# Designing a minibinder against RPABC3

The target is RPABC3, a subunit of DNA-directed RNA polymerases I, II, and III, from Hypocreomycetidae.

Target sequence: MSGAGSGDATLFEESFTVTEYDQSKYDRVARISCTSSDSQTVMTLDINIELFPCSVSDTLHVVLTTTLSPDGSKEDDKGWRDVGKAGDAPATLADLYDYVCYGKIYKFEETFDGNTINAYVSFGGLLMALQGPVKKLTPLRVDNVYLLVKR

Starting binder: RRYKIESDEEFQEALKKQAEMLRSGDFDHDERRELYLRISDFLRSQGFSEYQAQIILAILISDGVYPSYEELFEYFNR

Every structure and outcome below is a computational prediction, with nothing measured in the lab.

## The binder's second helix

Round 1. Where does p.Arg44Ala stand relative to the template, our best design so far, in predicted binding?

Result: Behind it. Binder Arg44 forms a salt bridge with target Glu50, though it also sits near the like-charged target Arg28. Alanine leaves no reliable bound model, suggesting that the attraction outweighs the repulsion.

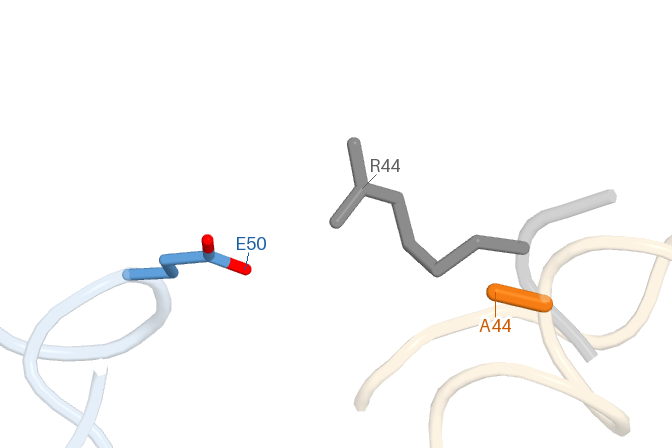
The p.Arg44Ala swap beside target Glu50, with the old side chain gray, the new one orange and target residues blue. Dashes in these pictures mark polar contacts in a single prediction; the description keeps to bonds found in a majority of the models.

Round 2. My budget only covers variants predicted to bind better. Does p.Tyr36Asn qualify?

Result: It doesn't; predicted binding goes down. Binder Tyr36 hydrogen-bonds to target Asn48 and rests against Leu126. Asparagine is probably too short to do both, and the variant's placement becomes uncertain.

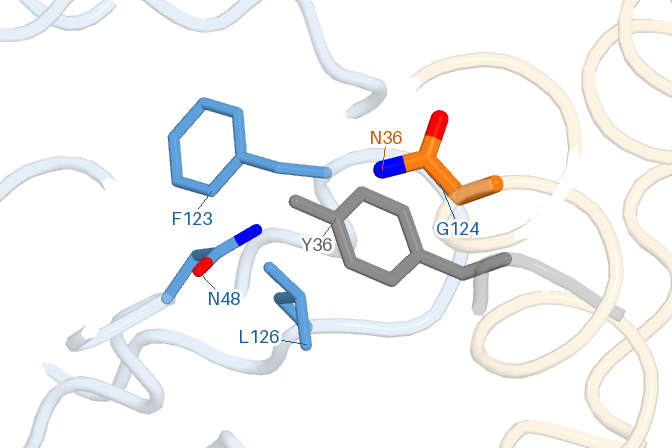
The p.Tyr36Asn swap with target Asn48, Phe123, Gly124 and Leu126.

Round 3. Which direction does modelled binding move with p.Leu37Asn?

Result: Downward. Binder Leu37 lies against target Arg28 and Val29. No convincing complex emerges with asparagine, whose polar amide is likely a poor partner for valine and the hydrocarbon stem of arginine.

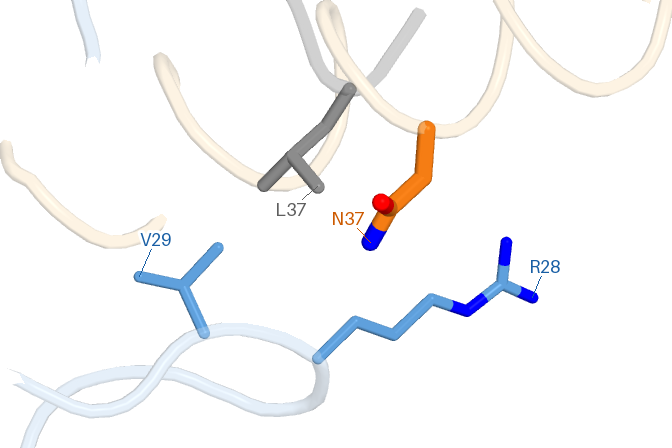
The p.Leu37Asn swap with target Arg28 and Val29.

## Along the third helix

Round 4. Is p.Ile59Leu predicted to be a gain-of-affinity swap?

Result: No, computed affinity is essentially unchanged. Binder Ile59 touches target Trp80 and Val83; leucine keeps Trp80 and trades Val83 for Tyr102. The two equally sized hydrophobic residues seem interchangeable here, and the template keeps isoleucine.

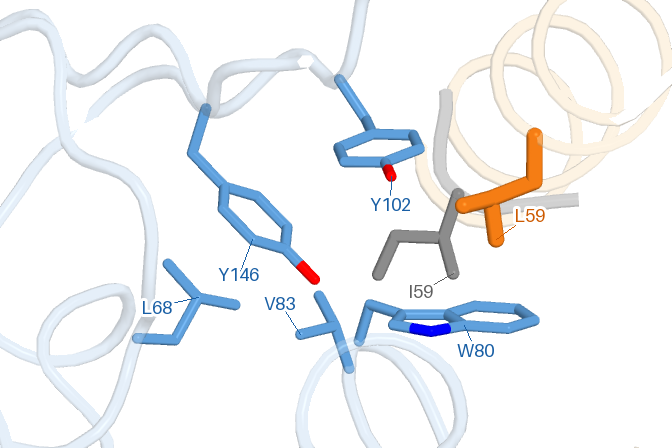
The p.Ile59Leu swap with target Trp80, Val83 and Tyr102.

Round 5. I'm deciding whether to order p.Gln54Glu. Should I expect better or worse binding than the template's?

Result: Worse; expected binding drops. Binder Gln54 nestles against target Leu51 and Tyr99, hydrogen-bonding to the latter. Glutamate gives no dependable docking, perhaps because it brings a charge into nonpolar surroundings and cannot donate a hydrogen bond.

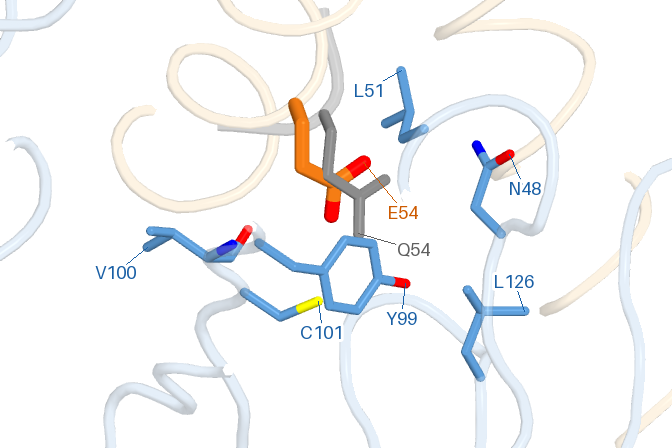
The p.Gln54Glu swap with target Leu51, Tyr99 and Val100.

Round 6. How does p.Ser62Ala compare with the template in predicted binding?

Result: Far ahead, and it becomes the template. Serine and alanine both meet target Tyr102, so losing the hydroxyl may simply suit a spot against an aromatic ring. Elsewhere, binder Gln18 gains packing with target Gly124, and binder Tyr51 with target Val83, though binder Tyr75 loses a hydrogen bond to the backbone of target Asp82.

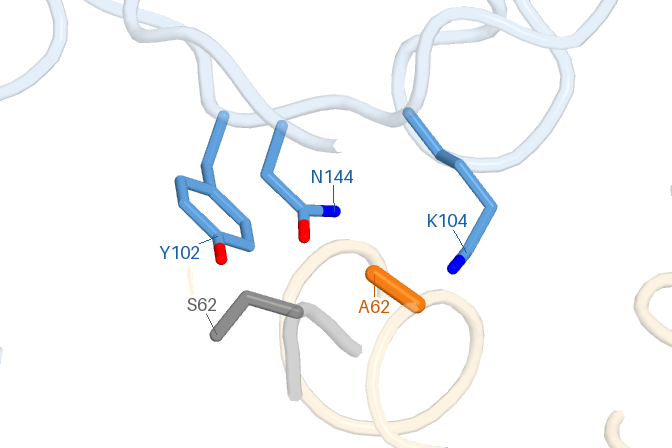
The p.Ser62Ala swap with target Tyr102, Lys104 and Asn144.

Round 7. Does p.Glu50Asn earn a place in a budget reserved for predicted improvements?

Result: It doesn't; predicted binding falls sharply. In the current template, the binder's Glu50 makes a salt bridge with target Arg28, hydrogen-bonds to Asn48 and touches Leu51, despite lying near the target's own Glu50. Shorter, neutral asparagine yields no trustworthy complex, so both reach and charge may matter.

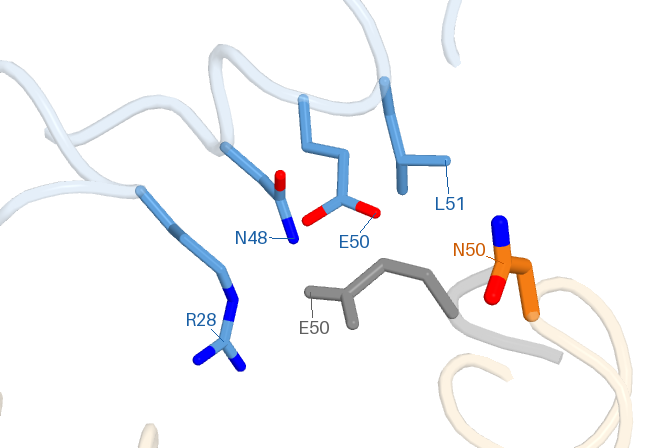
The p.Glu50Asn variant laid onto the template's pose, with target Arg28, Asn48, Glu50 and Leu51.

Round 8. Which way does computed binding go with p.Gln54Lys?

Result: Steeply downward. Binder Gln54 now contacts target Leu51, Tyr99 and Cys101, with hydrogen bonds to Tyr99 and the Val100 backbone. Lysine, like glutamate, leaves the binding mode unresolved. The site appears to dislike charge of either sign.

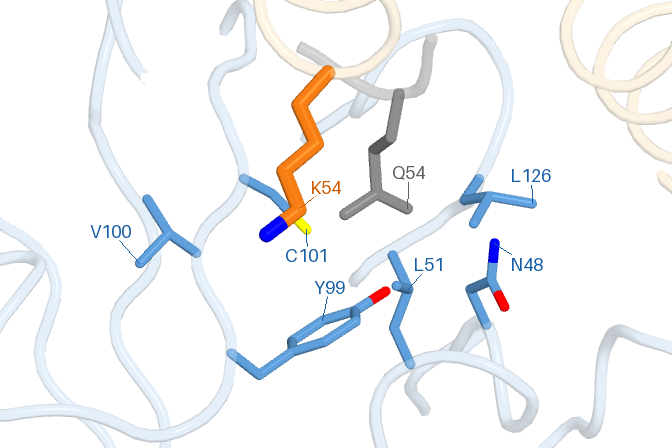
The p.Gln54Lys variant laid onto the template's pose, with target Leu51, Tyr99, Val100 and Cys101.

Round 9. Does p.Gln54Asn raise predicted affinity?

Result: Yes, predicted affinity improves, and Asn54 joins the template. It retains target Leu51 and the hydrogen bond to the Val100 backbone, while giving up Tyr99 and Cys101. Those losses don't explain a gain, but a shorter neutral amide may make the backbone bond with less strain.

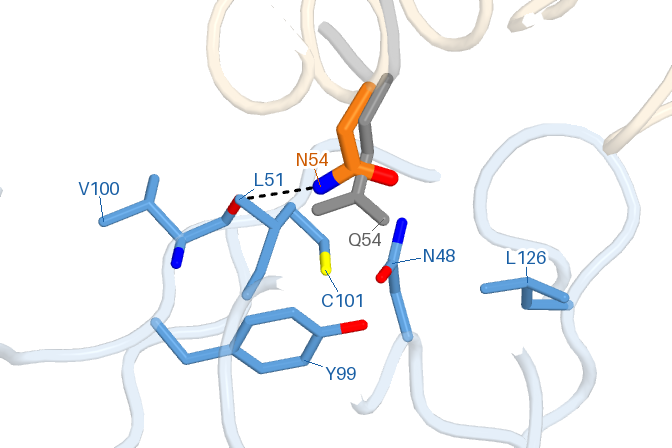
The p.Gln54Asn swap with target Leu51, Tyr99, Val100 and Cys101.

Round 10. Before I order p.Leu60Ser, is it modelled to bind better or worse than the template?

Result: Much worse; modelled binding plunges. Binder Leu60 has no consistent target contact in this template, and serine only grazes target Trp80. Yet the binder shifts position. Its Tyr36 loses target Val29 and Asn48, and its Leu22 loses target Tyr106, although other contacts form. Leucine may be supporting the binder's own fold.

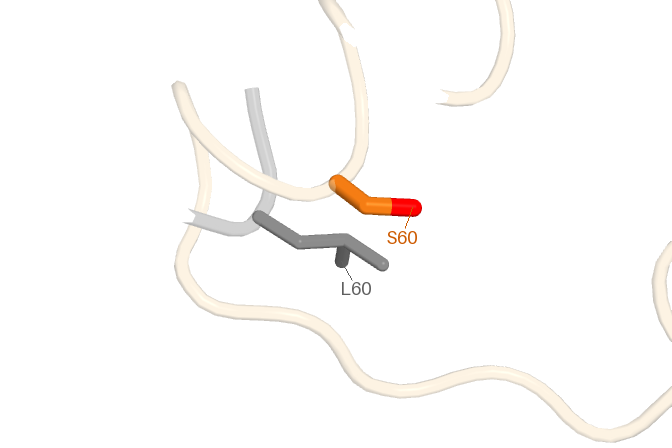
The p.Leu60Ser swap, with no target residue close enough to draw.

Round 11. Where does p.Gln52Glu land against the template in expected binding?

Result: Far behind. Binder Gln52, near target Gly84, makes no lasting contact with the target, yet glutamate leaves no credible bound arrangement. The contacts don't account for this, though the added charge is a suspect.

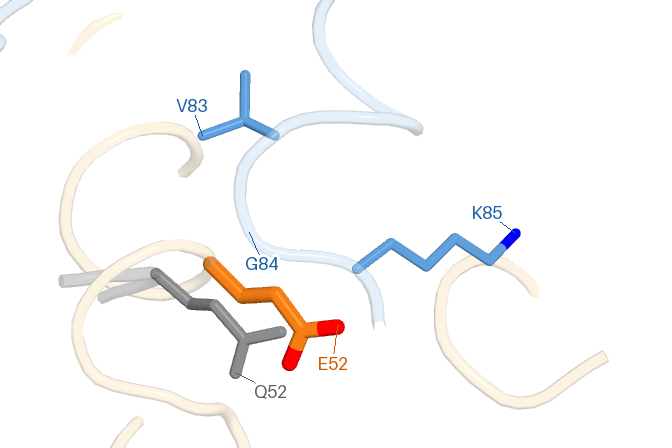
The p.Gln52Glu variant laid onto the template's pose, with target Val83, Gly84 and Lys85.

## The start of the second helix

Round 12. If I pay only for predicted gains, does p.His29Glu make the cut?

Result: It does; predicted binding goes up, and Glu29 is carried forward. Binder His29 merely brushes target Leu127, while glutamate lightly touches both Leu127 and Arg31. A negative charge near that arginine may help, as may an acidic residue at the start of a helix. No salt bridge appears here, however, and the one between binder Glu50 and target Arg28 is lost.

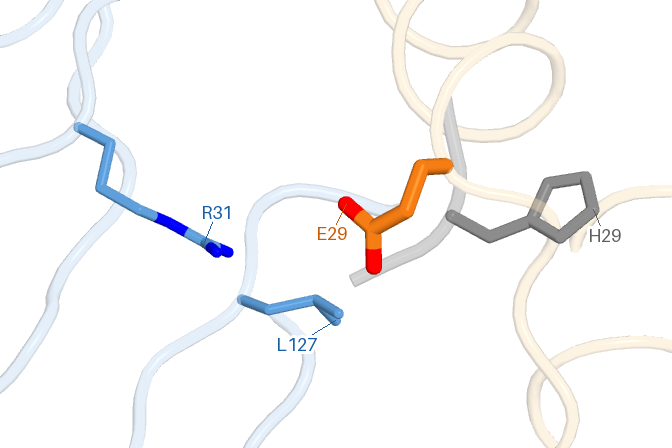
The p.His29Glu swap with target Arg31 and Leu127.

## The third helix around target Tyr102

Round 13. In which direction does p.Ile59Phe push predicted binding?

Result: Sharply downward. Binder Ile59 sits against target Trp80 and Tyr102; phenylalanine keeps both and also reaches Gly79 and Tyr146. Extra contact need not mean a better fit. Since leucine is tolerated, the ring is probably too bulky for this space.

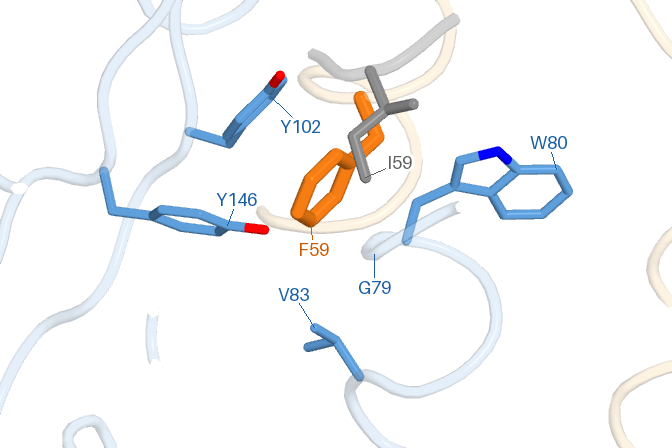
The p.Ile59Phe swap with target Gly79, Trp80, Tyr102 and Tyr146.

Round 14. Is p.Ile55Leu a gain-of-affinity swap in the models?

Result: No, modelled affinity stays about level, so Ile55 remains. Binder Ile55 leans on target Val83 and Val100, whereas leucine meets Val100 and Cys101. Exchanging one hydrophobic neighbor for another apparently comes out even.

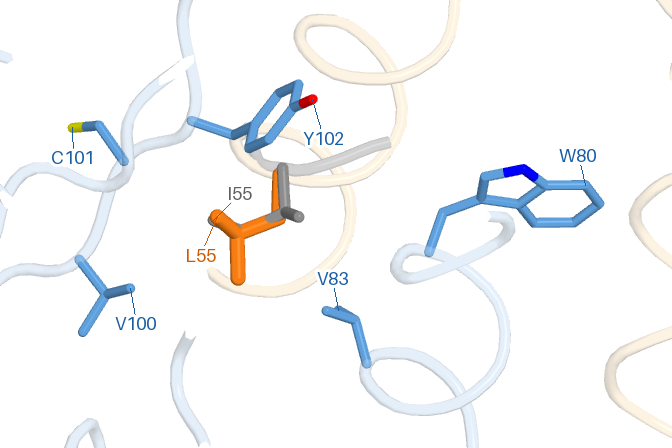
The p.Ile55Leu swap with target Val83, Val100 and Cys101.

Round 15. I'm weighing an order for p.Ala62Asp. Is it predicted to bind better or worse than the template?

Result: Far worse; predicted binding drops steeply. Binder Ala62 just skims target Tyr102, Lys104 and Asn144. Aspartate presses against Lys104 and hydrogen-bonds to Asn144, while binder Gln18 loses its packing with target Gly124. The new bond probably cannot repay the cost of fitting a larger, charged group here.

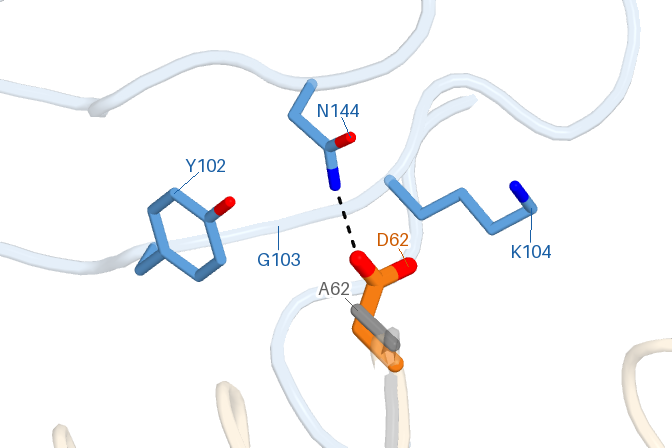
The p.Ala62Asp swap with target Tyr102, Lys104 and Asn144.

Round 16. Where does p.Ala62Ser sit relative to the template in computed binding?

Result: Behind it, so alanine stays. Restored serine lies against target Tyr102, replacing alanine's light touches, and binder Glu50 regains its salt bridge with target Arg28. Even so, the outcome agrees with round 6: this position seems to prefer a small, nonpolar side chain.

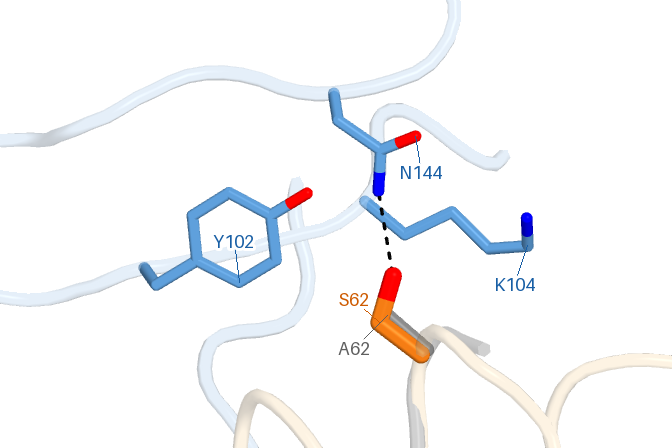
The p.Ala62Ser swap with target Tyr102, Lys104 and Asn144.

## The whole interface

The best design combines p.Ser62Ala, p.Gln54Asn and p.His29Glu. It is predicted to bind far better than the starting binder, and its interface is modelled with confidence.

Final binder: RRYKIESDEEFQEALKKQAEMLRSGDFDEDERRELYLRISDFLRSQGFSEYQANIILAILIADGVYPSYEELFEYFNR

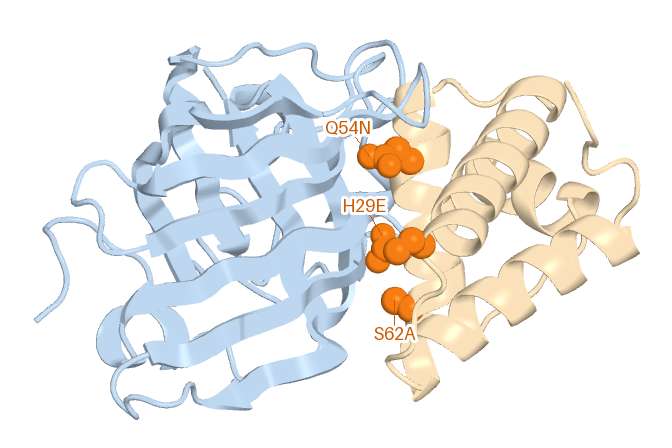
The final complex, with the target pale blue, the binder pale orange and the side chains that differ from the start as orange spheres.

So what does this target want? On the binder's second helix, the predictions favor Tyr36 reaching target Asn48 and Leu126, hydrophobic Leu37 against target Arg28 and Val29, and Arg44 paired with target Glu50. They also prefer glutamate to histidine at binder position 29, near target Arg31.

On the third helix, they favor binder Glu50 beside target Asn48, a short neutral amide at 54 for the target's Val100 backbone, and alanine at 62. Binder positions 55 and 59 suit medium-sized aliphatic side chains, facing target Val100 and the Trp80 and Tyr102 rings respectively. Binder Leu22 and Phe27 also contact target Tyr106, and binder Tyr75 and Phe76 cover target Trp80 and Arg81, but these positions go untested.

In the binder, the predictions argue against shortening 36, 44 or 50, putting a polar residue at 37 or 62, adding charge at 54, and placing an aromatic ring at 59. They also favor keeping Gln52 and Leu60, where swaps prove costly despite little direct contact with the target.